Reading a minibinder's interface with ribonuclease VapC

The target is the ribonuclease VapC from Planctomycetaceae, and the sequence shown may be one domain of it.

Target sequence: MATSGAYLLDTNILVHLIRRSIVGVAIESQFGLASSLNRCVISVVTVGEMYALAKKLNWGGTRQSNLAQLLGQVVWVDISHPDILAAYGDLDDVSSRSGRTMGKNDVWIAATAKVSGATLLTTDGDFDHLHVSHLNRIRIDSRSGQPLP

The site is an exposed strand and the loops and helices around it. A 71-residue minibinder starts with its first strand along that edge and its second helix alongside.

Starting binder: SERVARVIREIDRALAELPPDSAIARFLRDARAELLRRGEAGLHGLVPLRVRDQAGRVWTVYLPSFPPREQ

Predicted complex (target, then binder):
């Protein structure tokens, strides 16, 4: 089955890209993101998280410029789409019944991935119980920046 | 088909208002090309989403969906 379409980037992926960490550089190289950010989407929830994080971490001019540039090159998916609202409820219920407590923003991101069909790039395992039956994700090793199985 | 033609017209109207190098415009051009190549089959493989630009305007883009179940 061929992978197609856009990548949905979660907050942790964006932080790595903006910091230009070893992991961030590996992700850019692995997925060609430097040349293909115009095919990346993020949730508006993630935009809010990035603004809050930039303030919390008191990001200076270079990181603020990198953030502004990145946000200008990706598409911001709104959460008000009826299918995304319904998917939020369904995935929250699925997660609870699986014994998994997801952060509320993660449920919004999962709902967006499910409805959009975009491949979610993430560094955490909070979406593992939803892959492949509800969404597609590639889990990135937070130490090496390489895809995990 | 009438649905495909309507979606293409909506895309063209949005493209006329968007900066040509914007991310939204790029997504719309990709969707347009898919619709021209595949007609209804192309539309079936696209998911309409509401997206926002940095000025707060809302647009509809069309993303490739998770591949449908075979057959």
């Amino acid at each position: 089955m061929a992978t197609s379409g856009a990548y949905l980037l979660d907050t942790n992926i964006l932080v790595h890209l903006i910091r230009r960490s070893i992991v961030g550089v590996a992700i850019e190289s692995q997925f060609g993101l430097a040349s293909s950010l115009n095919r990346c989407v993020i949730s508006v929830v993630t935009v809010g998280e990035m603004y809050a994080l930039a303030k919390k971490l008191n990001w200076g001019g270079t990181r603020q410029s990198n953030l502004a540039q990145l946000l200008g090159q990706v598409v911001w998916v709104d959460i008000s789409h009826p299918d995304i609202l319904a998917a939020y409820g369904d995935l929250d219920d699925v997660s609870s019944r699986s014994g998994r407590t997801m952060g509320k923003n993660d449920v919004w991101i999962a709902a967006t991935a499910k409805v959009s069909g975009a491949t979610l790039l993430t560094t955490d395992g909070d979406f593992d119980h939803l892959h492949v039956s509800h969404l597609n994700r590639i889990r990135i090793d937070s130490r090496s920046g390489q895809p995990l199985p | 088909s009438e649905r495909v033609a309507r979606v293409i017209r909506e895309i063209d109207r949005a493209l006329a208002e968007l900066p040509p190098d914007s991310a939204i415009a790029r997504f719309l051009r990709d969707a347009r090309a898919e619709l021209l190549r595949r007609g209804e089959a192309g539309l079936h493989g696209l998911v309409p989403l509401r997206v926002r630009d940095q000025a707060g305007r809302v647009w509809t883009v069309y993303l490739p969906s998770f591949p449908p179940r075979e057959q």

All structures and binding changes here are computed predictions, and no measurement confirms them. Each step makes substitutions in the parent sequence, meaning the best binder so far, and is judged against it. Residues belong to the binder unless identified as the target's.

1. Compared with the parent sequence, do V51I and Q54E improve binding? No, predicted binding declines sharply. In the parent, V51 on the first strand rests against the target's V75, W76 and V77, and loop residue Q54 against its W76. The variant has no reliable pose, so we cannot tell whether extra bulk or new charge is responsible.

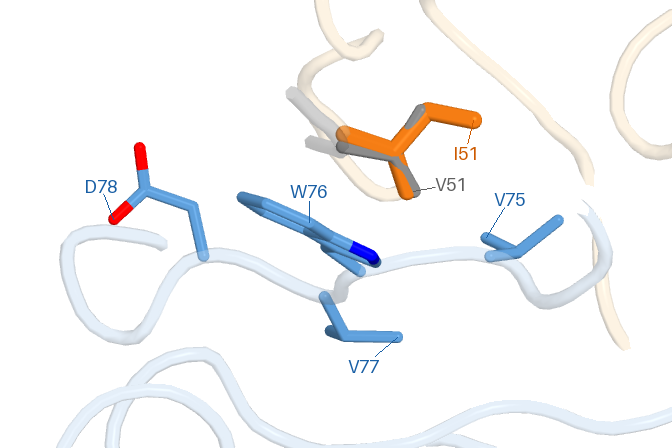
V51I beside the target's V75, W76, V77 and D78, with the old side chain gray, the new one orange and target residues blue. Throughout, dashed lines are the polar contacts of just the one model drawn; a bond that most other predictions lack is treated as absent in the text.

2. Would F27W with Q54P hurt how the binder sticks? Yes, it is predicted to hurt. F27, on the second helix, lies against the target's A6, N38, R39, V41 and V75, but tryptophan keeps only A6 and V41. P54 trades the target's W76 for G72 and Q73. The binder shifts, losing D30's salt bridge to the target's R39 and R50's backbone bond to its D78.

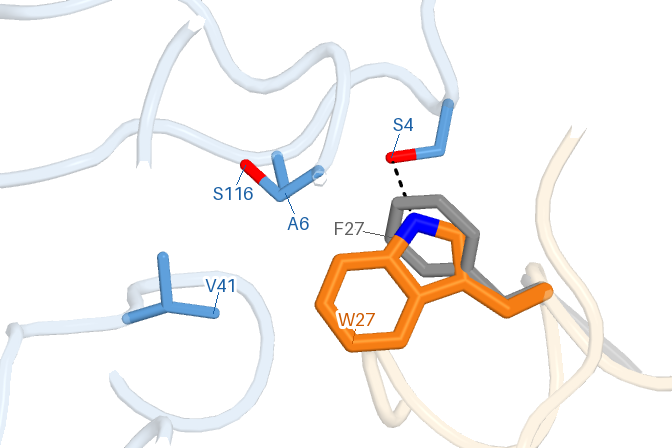
F27W near the target's S4, A6, V41 and S116, with the old binder overlaid on the new pose.

3. Do V7A and V47P leave the target bound more firmly? No, much less firmly in the model, with no dependable pose. V7, in the first helix, has no lasting target contact, while V47 touches the target's V115. Proline may disrupt the first strand, though a smaller residue at 7 could also loosen the fold.

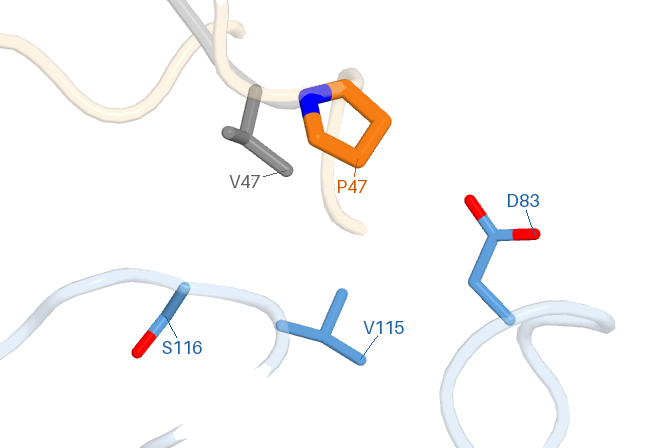
V47P near the target's D83, V115 and S116.

4. Should we expect L49F and V51N to leave binding intact, or change it? Expect a large change for the worse. The parent's strand sets L49 against the target's V77 and S116, and V51 against its V75 through V77. No convincing complex forms. A bulky ring and a polar amide may each suit this largely nonpolar patch poorly.

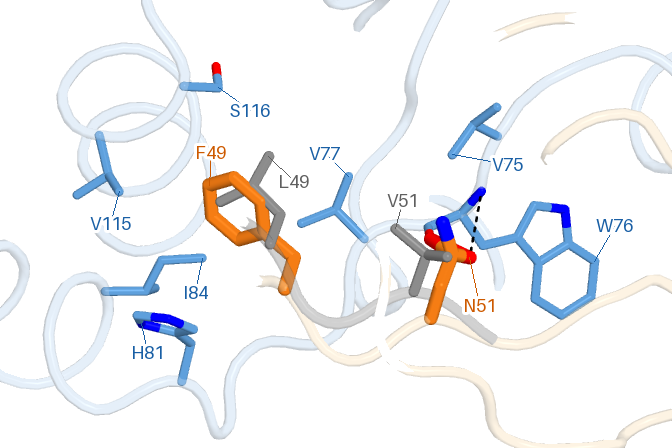
L49F and V51N among the target's V75, W76, V77, H81 and S116.

5. Does L49F improve binding when paired with L63M? No, predicted binding falls steeply, and the pose is uncertain. L63, on the second strand, only grazes the target's A6, V41 and S116. Sharing L49F with step 4 makes that ring a suspect, although it is not tested alone.

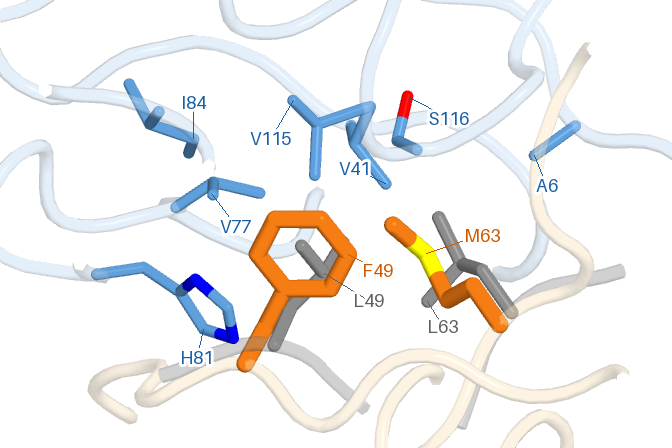
L49F and L63M near the target's A6, V41, V77 and S116.

6. Would P48V with D53P hurt binding? Yes, badly, according to a prediction that finds no settled pose. P48's backbone accepts a hydrogen bond from the target's H81, while D53 makes no regular contact. Removing one proline and adding another may reshape the first strand.

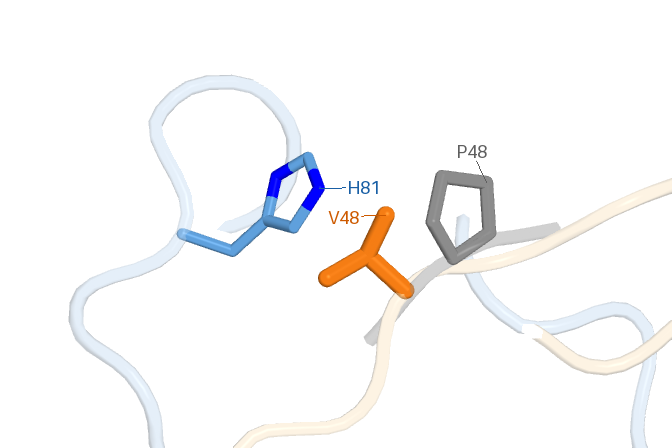
P48V beside the target's H81, with the variant overlaid on the earlier pose.

7. Do F27A and Q54L make the hold firmer? No, the computed hold is weaker. L54 still meets the target's W76, but A27 only brushes its N38 and V75. D30 exchanges its salt bridge to the target's R39 for a hydrogen bond to N38. Lost helix packing is a plausible cause, though neither substitution is isolated.

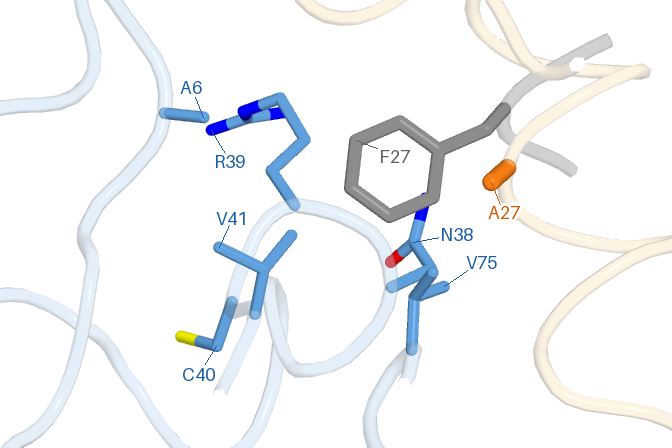
F27A near the target's A6, N38, R39, V41 and V75.

8. Should I24Q and L49I leave binding intact? No, they are predicted to make it far worse, leaving no trustworthy pose. I24, on the second helix, lightly touches the target's V75, and glutamine makes that spot polar. Isoleucine branches closer to the backbone than L49 does and may fit the target's V77 and S116 differently.

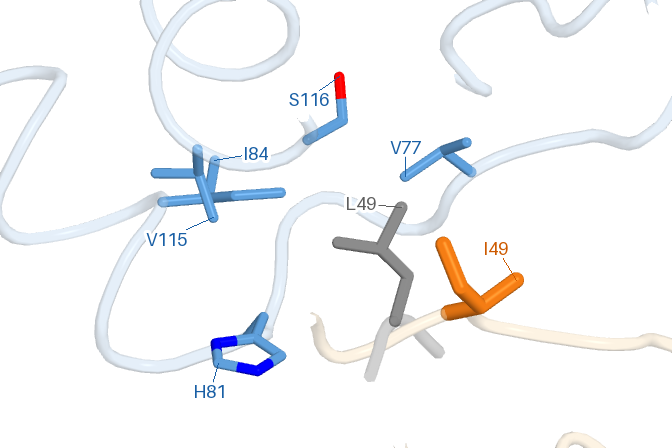
L49I near the target's V77, H81, I84, V115 and S116, with the variant overlaid on the earlier pose.

9. Do R50E and L63F improve on the parent sequence? Yes, predicted binding improves, and both are carried forward. Position 50 keeps its backbone bond to the target's D78 and gains a hydrogen bond to S80, despite now sharing D78's negative charge. F63 presses on the target's V41 and S116, which leucine scarcely reached. The ring may fill spare room, but the credit belongs to the pair.

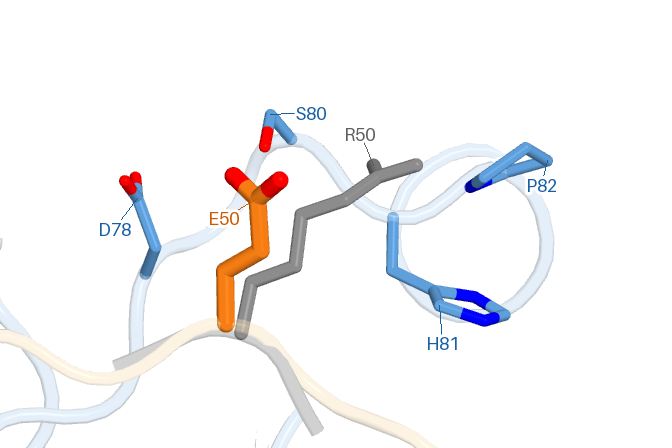
R50E beside the target's D78, S80, H81 and P82.

10. Would F27L alone hurt binding? Yes, it is predicted to hurt greatly. Leucine keeps the target's V75 but gives up its A6, R39 and V41. Elsewhere, L49 loses the target's V77, and Q54 its L71. In this parent, the aromatic ring seems to help seat the binder.

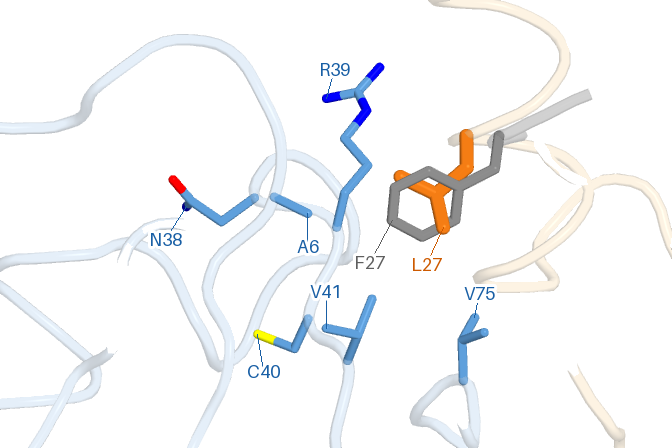
F27L near the target's A6, R39, V41 and V75.

11. Does F27L together with S65P leave the target bound more firmly? Yes, more firmly by prediction, and both enter the parent sequence. L27 again rests only on the target's V75. In the loop after the second strand, P65 settles against the target's V115, which serine hardly touched. V47 gains the target's H81 and V115, and P64 its S4. Comparison with step 10 credits S65P, perhaps because proline stiffens the loop in a useful shape.

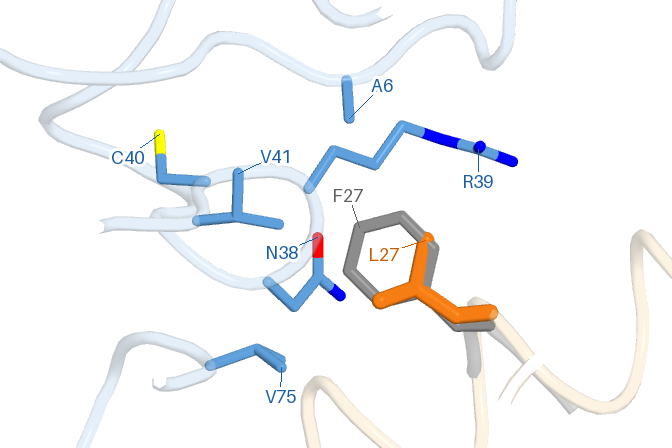
F27L beside the target's A6, N38, R39, V41 and V75.

12. Should we expect Q54P and P65V to change binding? Yes, the model shows a large change for the worse. P54 retains the target's G72 but loses glutamine's contact with W76 and its hydrogen bond to the A68 backbone. V65 merely skims the target's V115 and G117, and neighboring F66 loses a hydrogen bond to its K114. Either loop could account for the decline.

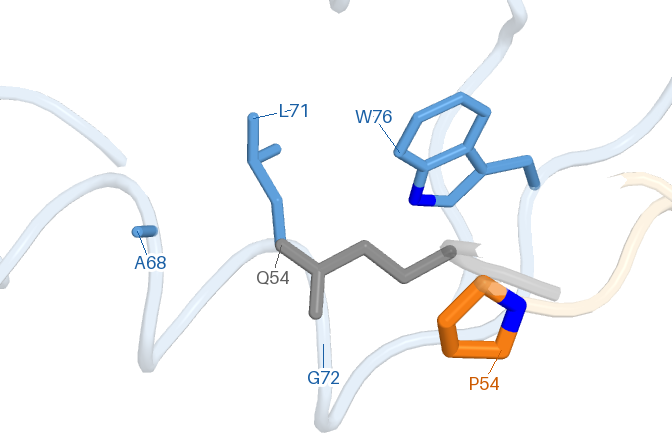
Q54P near the target's A68, L71, G72 and W76.

13. Do E50R and F66L improve binding? No, predicted binding drops sharply. R50 keeps the backbone bond to the target's D78 and removes the like-charge pairing. However, loop residue F66 lies against the target's V132, H134, L135 and N136, with its backbone bonded to K114, whereas L66 only brushes G117. V47, L49 and P65 all lose the target's V115, suggesting that a loop anchor has come loose.

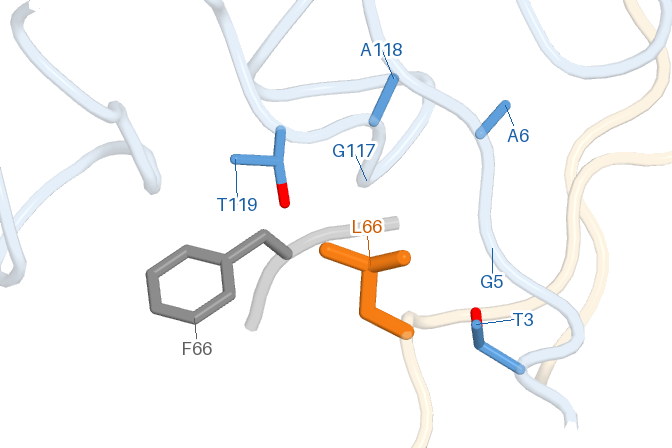
F66L near the target's T3, G5, A6 and G117, with the old binder overlaid on the new pose.

14. Would F66W with P68E hurt binding? Yes, the computed loss is large. Tryptophan keeps none of F66's contacts, and E68 gives up proline's faint touch on the target's M1. The binder shifts, and L49 loses the target's V115. The bigger ring may not fit, or the loop may need P68's rigidity.

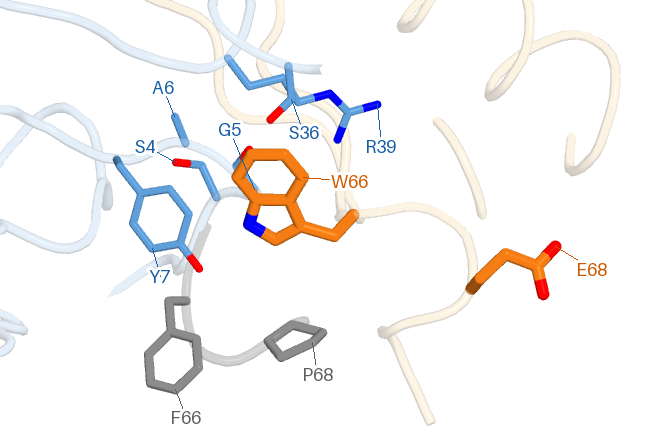
F66W and P68E with the target's S4, G5, A6, Y7, S36 and R39, the old binder overlaid on the new pose.

15. Do P48V and P65F give a firmer hold? No, the predicted hold is much weaker, and no pose is reliable. Both remove prolines, one whose backbone bonds to the target's H81 and one that rests on its V115. Lost backbone restraint is a possible explanation, with no new contacts to confirm it.

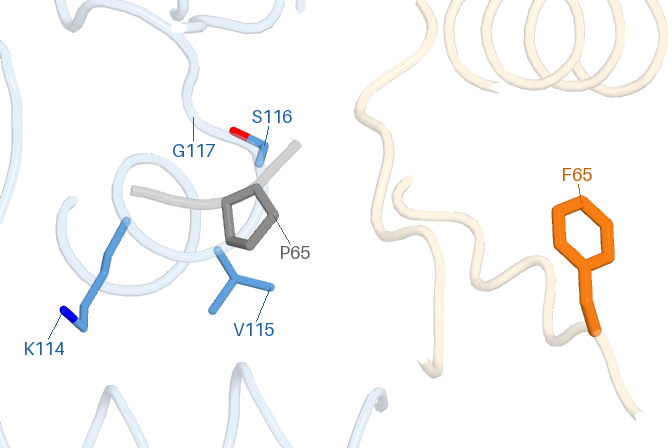
P65F near the target's K114, V115, S116 and G117, with the variant overlaid on the earlier pose.

16. Should D30F and F63Y leave binding intact? No, expect it to become far worse, with the placement uncertain. D30F removes the helix's charged partner for the target's R39. F63Y adds a hydroxyl to the ring lying against the target's V41 and S116, where it may lack room. Their effects cannot be separated.

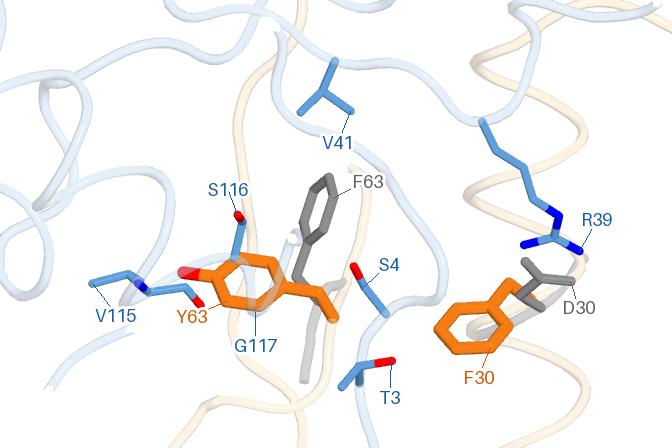
F63Y and D30F near the target's R39, V41 and S116, with the variant overlaid on the earlier pose.

17. Do V51L and R52W improve binding? No, predicted binding declines steeply. L51 still meets the target's V75 and V77, and W52 keeps both the backbone bond and the packing with its W76. But arginine's salt bridge to the target's D78 disappears, and Q54 loses its A68 and W76. These losses suggest that a large ring cannot replace the positive charge, though V51L may contribute.

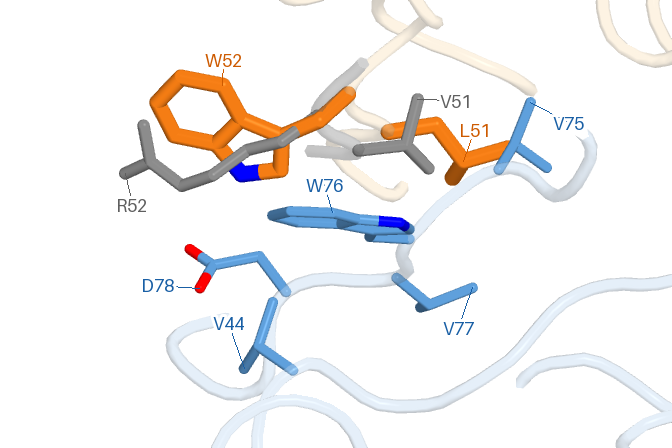
R52W and V51L along the target's V75, W76, V77 and D78.

18. Would I24A hurt binding? No, it is predicted to help, and it joins the parent sequence. Alanine keeps only slight contact with the target's V75, on which isoleucine rests. Neighboring A23 gains a backbone hydrogen bond to the target's N38 and packs against R39, although D30's salt bridge to that arginine is lost. Trimming the side chain may let the helix sit more favorably.

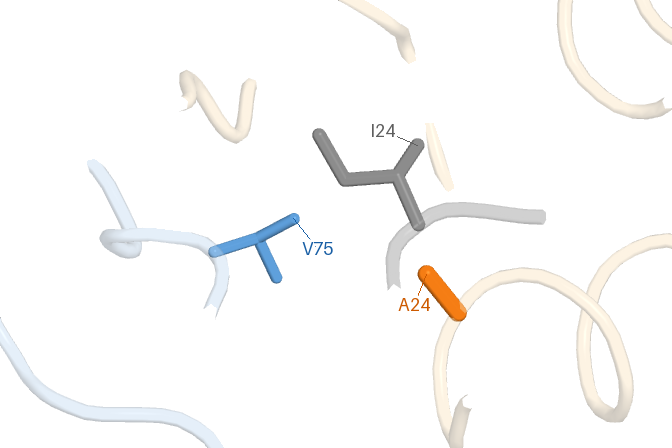
I24A beside the target's V75.

19. Do L49Y and Q54V leave the target bound more firmly? No, far less firmly in the prediction, with no credible pose. L49 nests among the target's V77, H81, I84, V115 and S116, where tyrosine may be too large. Valine cannot make Q54's side-chain hydrogen bonds to the target's A68 and G72 backbone.

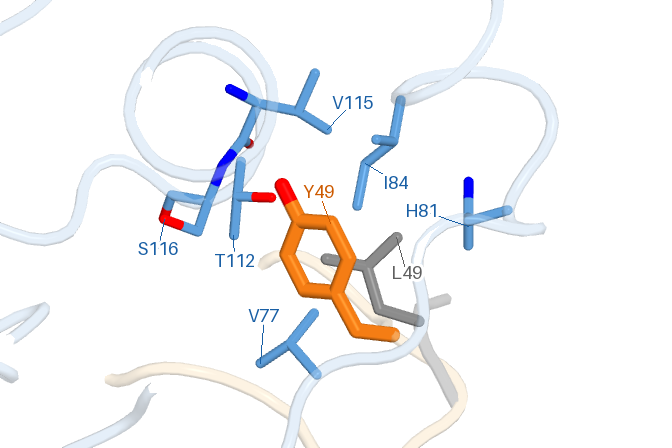
L49Y among the target's V77, H81, I84, V115 and S116.

The best design comes from step 18 and carries I24A, F27L, R50E, L63F and S65P. It is predicted to bind far better than the start, with a confidently modelled interface.

Final binder: SERVARVIREIDRALAELPPDSAAARLLRDARAELLRRGEAGLHGLVPLEVRDQAGRVWTVYFPPFPPREQ

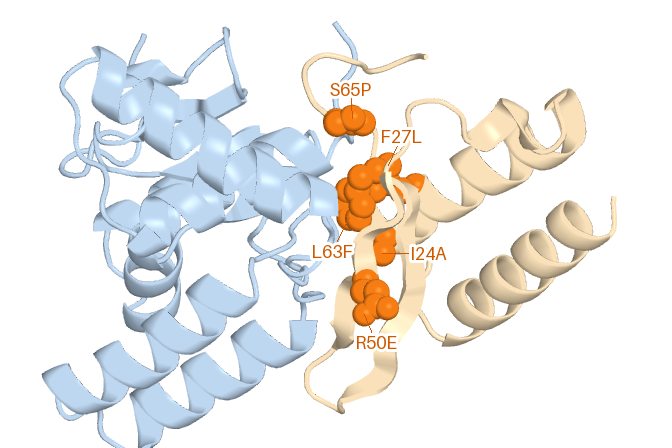
The whole final complex, with the target pale blue, the binder pale orange and side chains that differ from the start as orange spheres.

What does this target want? The predictions favor a strand whose backbone pairs with the target's W76 and D78 through positions 50 and 52. Along it, they favor modest nonpolar side chains at 47, 49 and 51, with leucine at 49, and arginine at 52 to meet the target's D78. Glutamine at 54 supplies hydrogen bonds to the target's helix backbone.

Beyond that strand, they favor phenylalanine at 63 against the target's S116, a gain seen only together with E50. Proline at 65 meets the target's V115, and phenylalanine at 66 lies against its V132 and H134 through N136. On the second helix, alanine is preferred to isoleucine at 24, while leucine at 27 is favored only in company with P65.

The predictions argue against aromatic rings at 49, extra bulk or polarity at 51, new prolines in the first strand or at 54, and replacing P48, P65 or F66. These warnings come from paired substitutions, so each is less certain for a single position than for the pair.